The target is 30S ribosomal protein S23.

Target sequence: MRRKHHDLRLWQESMILVREIYEATEKFPRDEVYSLTNQMRRAAISVPSNIAEGAGRMGPKEFLQFLSIARGSLSELDTQIILAKDLGYLNDTRNIQNRIERIFSLFGGLMNSLKGKVAN

Starting minibinder sequence: SKEAERIEKEAEKVIKEFDKRMAAGDNGEAVQKLKKELAKIAKAALDYYKKHGSDKLFMLALVILEKLADN

In silico complex, binder last:
């Protein structure tokens, strides 16, 4: 049976982001395996994982809480992308940063819409 | 449950047409009318969920609200 949160563009885009982060971090120095590489991959995975967990709880209020957690992980990842570029590990981050912006926009839109519906 | 099925069937029909037009780059009057229909369906789905607790209608409403916010 297909899980319904798989229909959310937010979840779909965040799953693509995970793959892009794994690809981007493959070339990081091996000294970073337990440091920046691990942290970036963990932050990336946390985004769709929290979306899925919120959907599994099936309360609008709990869903909003998990969306807030997921958005926080995206913010952490956004900072880590900037750091990786400053350290010289990444050259062109435009594709990843554009995807992050799309996901932030999807978070904002869905969360604002849901807050308005639930509060009533 | 007949009301829930009606909401789901109407949503499926309107989402399919909306997605088709968005994929074709249509942003005209027909799309705006579909957006208004989707907003009404999302409200109905959430109202049903609030009253009866349907998990399926909650997720349906989320999918619709996301589509409207994204476009």
């Amino acid at each position: 049976m297909r899980r319904k949160h798989h229909d959310l563009r937010l979840w779909q885009e965040s799953m693509i982001l995970v793959r892009e982060i794994y690809e981007a971090t493959e070339k990081f120095p091996r000294d970073e395996v337990y440091s920046l590489t691990n942290q970036m991959r963990r932050a990336a995975i946390s985004v769709p994982s929290n979306i899925a967990e919120g959907a599994g709880r099936m309360g609008p209020k709990e869903f909003l809480q998990f969306l807030s957690i997921a958005r926080g992980s995206l913010s952490e990842l956004d900072t880590q992308i900037i750091l990786a570029k400053d350290l010289g590990y990444l050259n062109d981050t435009r594709n990843i940063q554009n995807r992050i912006e799309r996901i932030f926009s999807l978070f904002g839109g869905l969360m604002n819409s849901l807050k308005g519906k639930v509060a009533n | 449950s007949k009301e829930a099925e009606r909401i789901e069937k109407e949503a499926e029909k309107v989402i399919k047409e909306f997605d088709k037009r968005m994929a074709a780059g249509d942003n005209g009057e027909a799309v705006q009318k579909l957006k208004k229909e989707l907003a009404k369906i999302a409200k109905a789905a959430l109202d049903y969920y609030k009253k009866h607790g349907s998990d399926k209608l909650f997720m349906l409403a989320l999918v619709i609200l996301e589509k409207l916010a994204d476009n």

All structures and binding outcomes here are computed predictions, not measurements.

The first design carries L62A, in helix 3 of the binder, where the leucine rests against target F63 and L114. The change greatly increases predicted affinity, and this becomes the working design. The alanine only grazes target L8, F63, L110 and L114, but binder F58 now reaches target L114, and binder M59 reaches target F63. The smaller side chain probably lets its neighbors settle closer, outweighing a lost hydrogen bond from binder Y49 to the target M58 backbone.

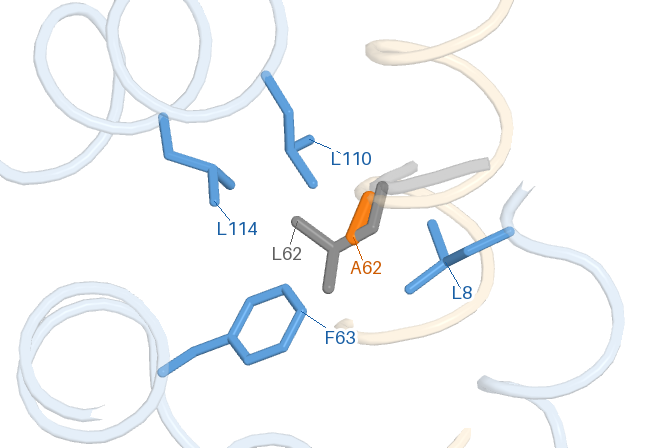
L62A, with the old side chain in gray, the new one in orange, and target L8, F63, L110 and L114 in blue. Each close-up shows one of several predicted models, with close polar atoms joined by dashes; the text counts only contacts that most of the models share.

V63N replaces the adjacent valine, which lies against target D7 and L8. It makes predicted binding much weaker, so the valine stays. Asparagine hardly meets either residue, and binder D70 loses a salt bridge to target R9. A polar amide is likely a poor partner for the target's leucine.

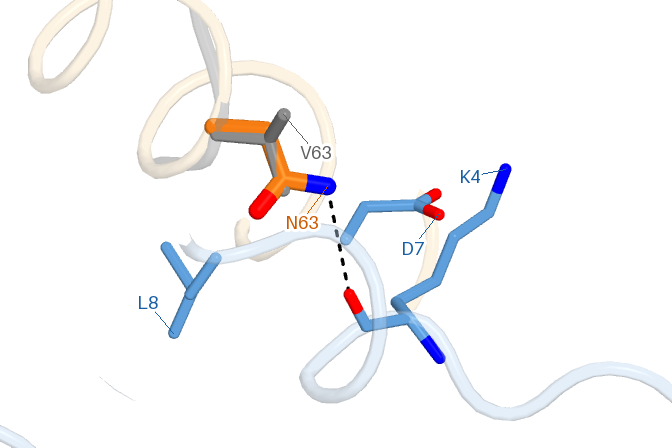
V63N beside target K4, D7 and L8.

E66D shortens a helix 3 glutamate that contacts target L8 and R9 and hydrogen-bonds to the backbone of R9 and L10. With it in place, the target is predicted to be engaged less well than by the working design, and it is dropped. Aspartate keeps everything except the bond to L10. Since the charge is unchanged, reach seems to be what matters.

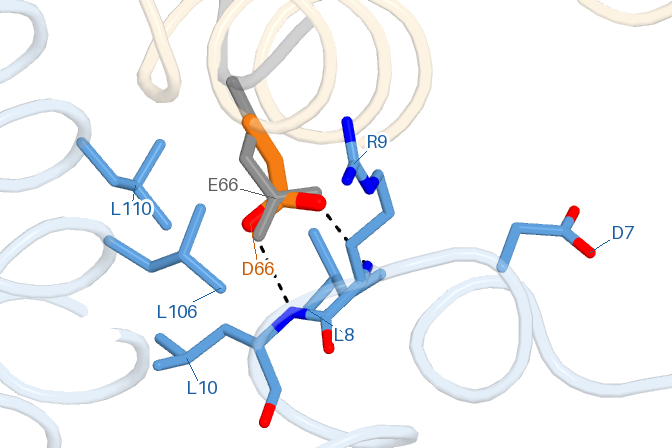
E66D among target D7, L8, R9, L10, L106 and L110.

K50A removes a helix 2 lysine that brushes target K117 and N120. The change leaves predicted affinity about the same and is not kept. Alanine makes no lasting contact, which suggests that the lysine contributes little.

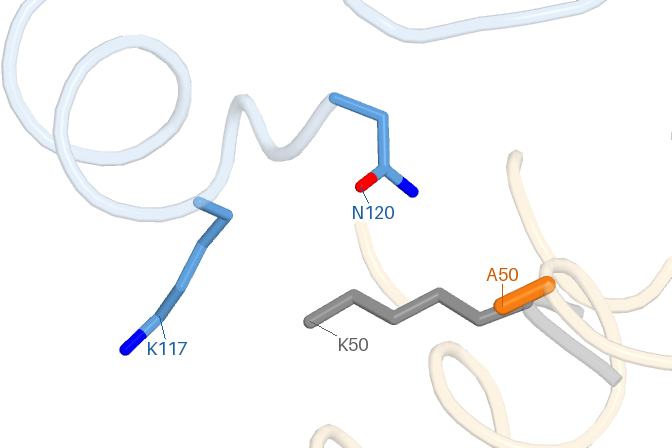
K50A near target K117 and N120.

F58N/D70F alters both ends of helix 3. Binder F58 sits against target G59, P60, F63 and L114, while binder D70 forms the salt bridge with target R9. The pair makes predicted binding far weaker and is discarded. The binder can no longer be placed reliably on the target. Losing either the aromatic packing or the charge pair could be responsible, and this design cannot separate them.

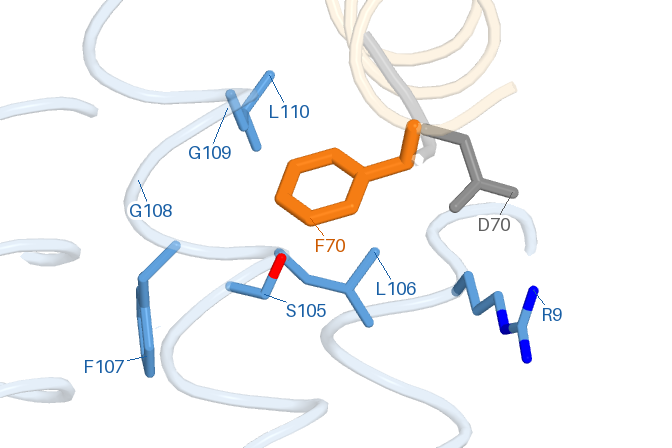
D70F, with the variant laid onto the earlier design's pose, near target R9 and S105 through L110.

D55E lengthens an aspartate at the start of helix 3 that leans on target M58. With glutamate there, modeled engagement is about as good as in the working design, which stays unchanged. The M58 contact persists, and the extra length appears to add nothing.

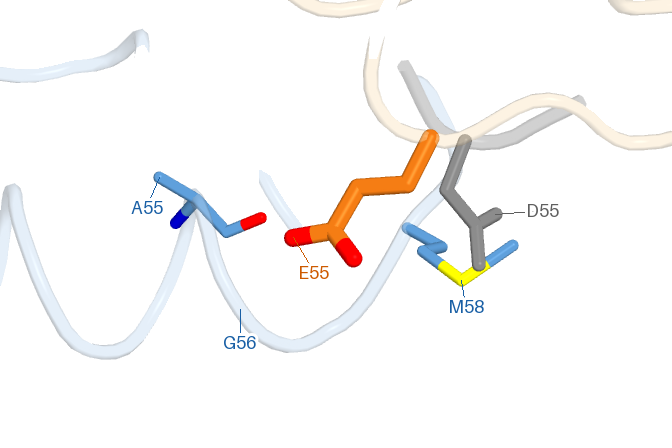
D55E beside target A55, G56 and M58.

S1D/F58L changes the binder's first residue, which has no stable target contact, and the phenylalanine that spans target G59, P60, F63 and L114. Predicted affinity falls sharply, and neither substitution is kept. Binder D1 remains out of contact, while L58 holds target G59 and P60 but misses F63 and L114. Elsewhere, binder Y49 gains hydrogen bonds to the target M58 and G59 backbone, binder L65 meets target L114, and binder D55 leaves target M58. The missing ring is the likelier cause, although it is not tested alone here.

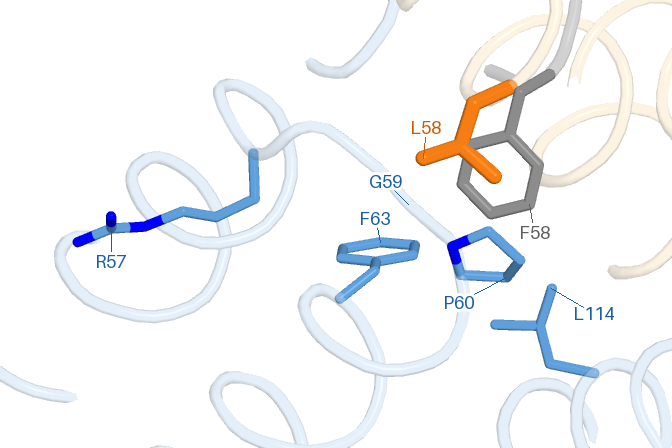
F58L with target R57, G59, P60, F63 and L114.

M59E puts a carboxylate in place of the helix 3 methionine nestled among target K4, H5, A55 and F63. It makes computed binding much weaker, so methionine is retained. No dependable bound arrangement emerges. Despite the nearby lysine, the site probably needs a nonpolar chain, since burying a charge means stripping away its water.

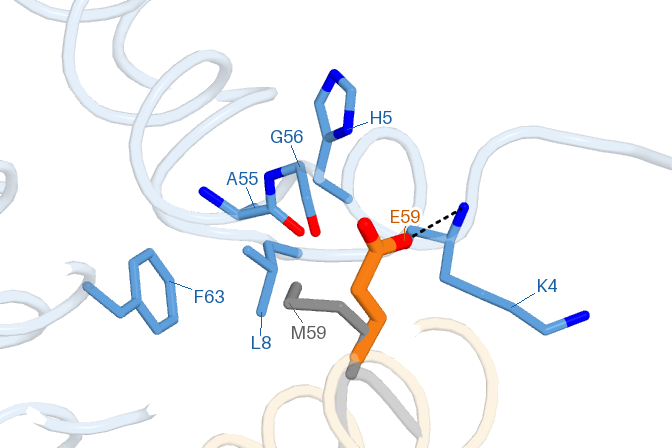
M59E among target K4, H5, L8, A55, G56 and F63.

A39D/K43N changes two helix 2 residues, neither in sustained contact with the target. With both in place, the target is predicted to be engaged better, and this becomes the working design. Binder D39 forms a salt bridge with target K117, binder N43 hydrogen-bonds to the same lysine, and binder M59 picks up target L8. Adding an acid and removing a positive charge plausibly makes this surface more welcoming to K117, though neither substitution can be credited alone.

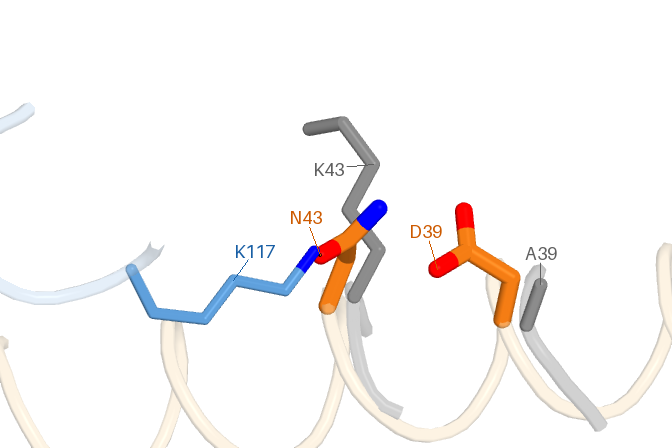
A39D/K43N with target K117.

K56D reverses the charge of a helix 3 residue that skims target K4. The change does not appreciably alter predicted affinity and is set aside. The aspartate makes only glancing contact with target M1 and K4, perhaps too loose for the opposite charges to help.

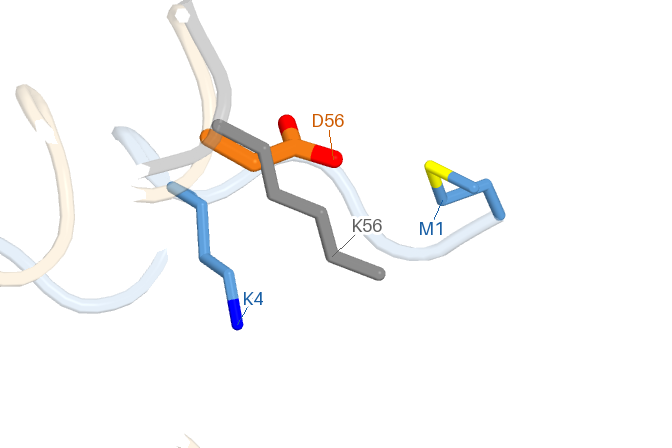
K56D near target M1 and K4.

L60W enlarges another helix 3 residue at the fringe of target K4. It makes predicted binding essentially no different, and leucine stays. The tryptophan and binder V63 both now press against K4, while binder M59 loses target L8. These shifts may cancel, a reminder that a new contact need not be a net gain.

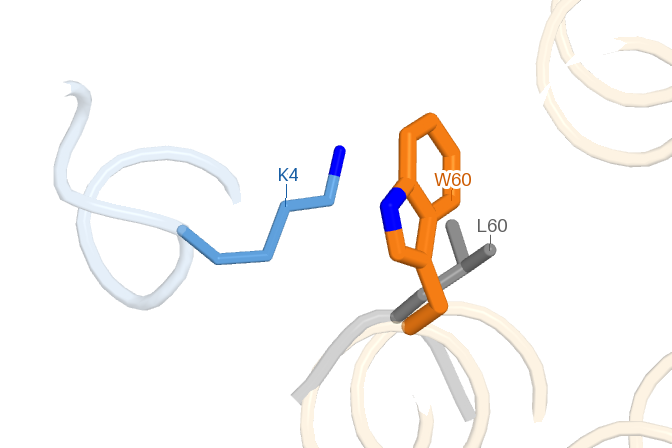
L60W beside target K4.

D55N neutralizes the aspartate at the start of helix 3, which in the current working design lies against target R57. With asparagine there, modeled engagement improves, and the substitution is carried forward. Binder N55 hydrogen-bonds to the backbone of target A55, R57 and G59 and rests on M58. Binder Y49 also gains contact with target G59, and binder V63 with target K4, while binder M59 loses target L8. An amide can donate hydrogen bonds as well as accept them, which may explain why it suits this backbone better than aspartate or glutamate.

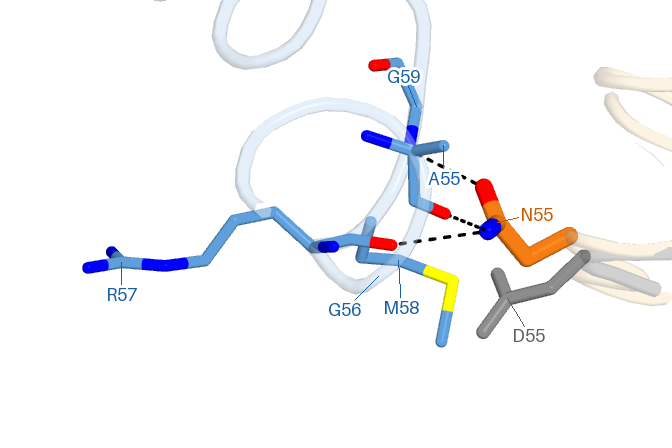
D55N alongside target A55, G56, R57, M58 and G59.

V63D/A69N replaces two nonpolar residues of helix 3: the valine touches target K4, D7 and L8, and the alanine touches target G109. The change greatly decreases predicted affinity and is not adopted. Binder N69 keeps the G109 contact and hydrogen-bonds to its backbone and to target S113, but binder D63 sits near the like charge of target D7, and binder D70 loses target L106. Repulsion and lost packing at position 63 would fit the V63N result, though N69 may also contribute.

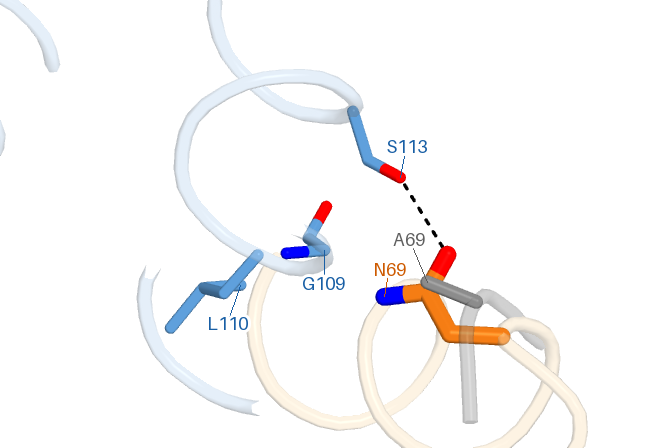
A69N with target G109, L110 and S113.

L65A/E66L trims the helix 3 leucine that lies along target S113 and K117, and replaces the glutamate bonded to the target R9 and L10 backbone. Together they make predicted binding far weaker, so the working design stands. The model gives no trustworthy placement from which to read contacts. A leucine side chain cannot make the glutamate's hydrogen bonds, a likely cost given E66D, but lost packing at position 65 could matter too.

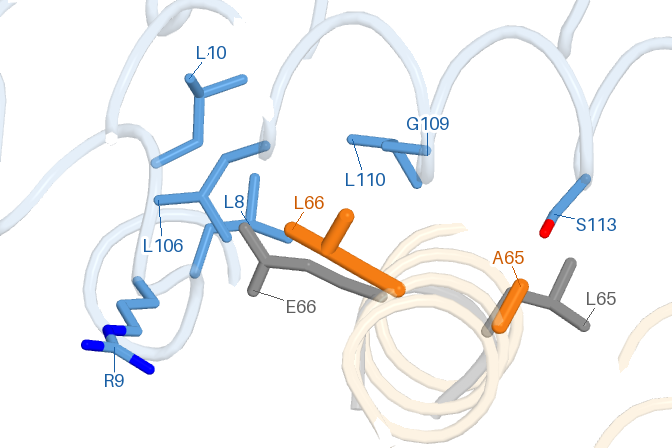
L65A/E66L, laid onto the earlier design's pose, near target L8, R9, L10, L106, G109, L110 and S113.

K56D is next made in the working design that carries N55, where the lysine has no persistent target contact. The target is predicted to be engaged about as well as before, and lysine is retained. The aspartate just brushes target K4, while binder V63 loses its contact there. This position again seems too peripheral for its charge to count.

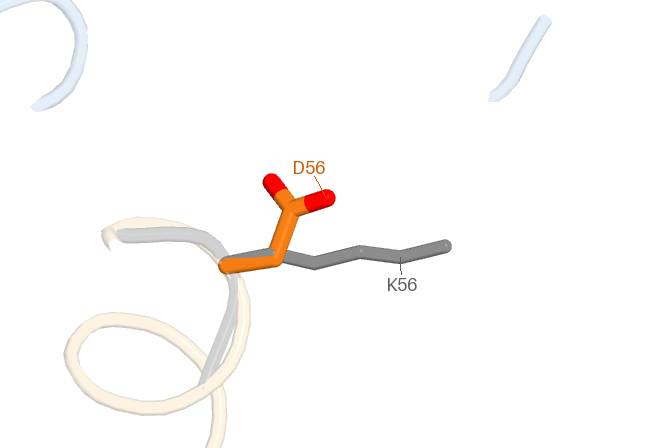
K56D, with no target residue close enough to be drawn.

F58Q exchanges the binder's ring against target G59, P60, F63 and L114 for a polar side chain. Predicted affinity drops steeply, so phenylalanine stays. Glutamine keeps G59 and P60 and hydrogen-bonds to the G59 backbone, as binder Y49 now does, but it loses target F63 and L114. Binder N55 also gives up its bond to G59, and binder V63 leaves target K4. As with leucine here, new backbone bonds apparently cannot replace the ring's reach into the hydrophobic patch.

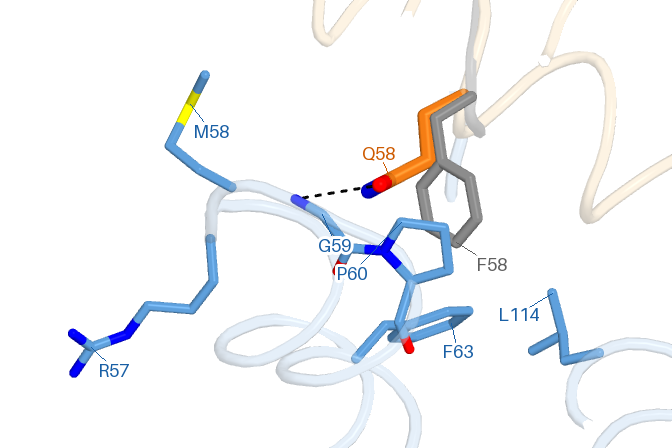
F58Q with target R57, M58, G59, P60, F63 and L114.

M59T puts a short, branched residue where the binder's methionine contacts target K4, H5, A55 and F63. It makes modeled binding much weaker and is rejected. Threonine retains only K4. Binder K56 gains contact with that lysine as V63 loses it, and binder N55 loses its packing against target M58 and its bond to G59. Since both threonine and glutamate fare badly, the site seems to need length and nonpolar character together.

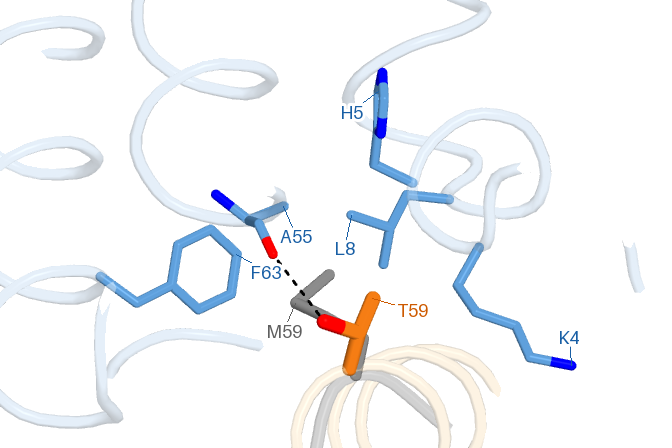
M59T among target K4, H5, L8, A55 and F63.

E66Y/D70R replaces two acids near the end of helix 3. Binder E66 contacts target L8 and R9 and bonds to the R9 and L10 backbone, while binder D70 now rests on target L106. With the pair in place, predicted engagement is far worse than in the working design, and neither is kept. The bound arrangement is too uncertain to interpret. Tyrosine may fit the glutamate's site poorly, and arginine may repel target R9, but their effects cannot be told apart.

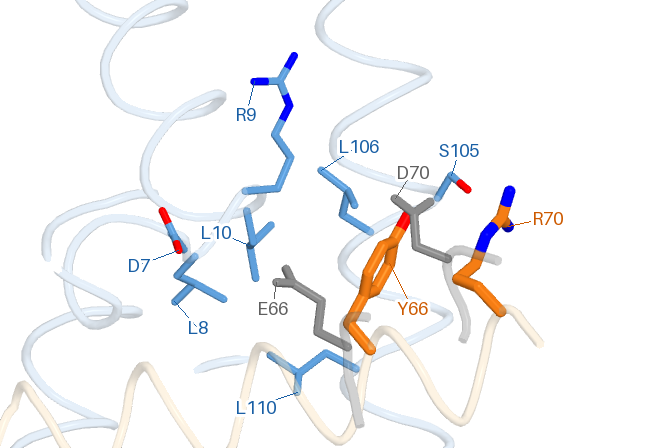
E66Y/D70R near target D7, L8, R9, L10, S105, L106 and L110.

The best design overall carries A39D/K43N/D55N/L62A. It has a confidently modeled interface and is predicted to bind far better than the starting sequence.

Final sequence: SKEAERIEKEAEKVIKEFDKRMAAGDNGEAVQKLKKELDKIANAALDYYKKHGSNKLFMLAAVILEKLADN

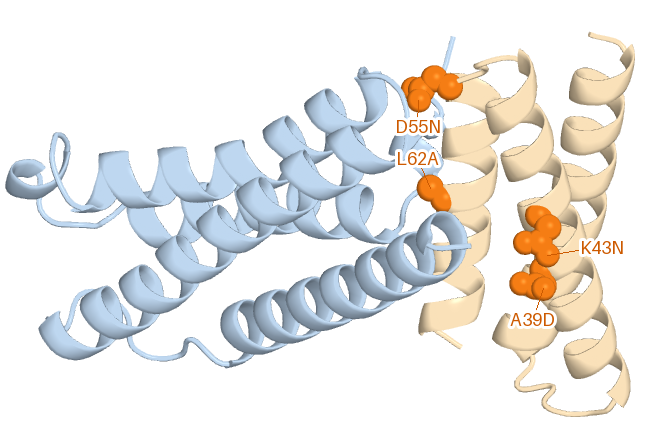
The whole final complex, with the target in pale blue, the binder in pale orange, and side chains that differ from the start as orange spheres.

The predictions favor a binder whose helix 3 presents a closely fitted nonpolar face. That means an aromatic ring at 58 reaching target F63 and L114, a long nonpolar chain at 59, a small residue at 62, and valine at 63 against target D7 and L8. They also favor polar side chains that bond to the target's backbone on either side: asparagine at 55 for the stretch from A55 to G59, and a full-length glutamate at 66 for R9 and L10. On helix 2, an acid at 39 and an amide at 43 together suit target K117.

The substitutions tried at binder positions 50, 56 and 60 make little predicted difference. The models argue against leucine's bulk at 62, smaller or polar residues at 58 and 59, a polar or acidic residue at 63, and shortening the glutamate at 66.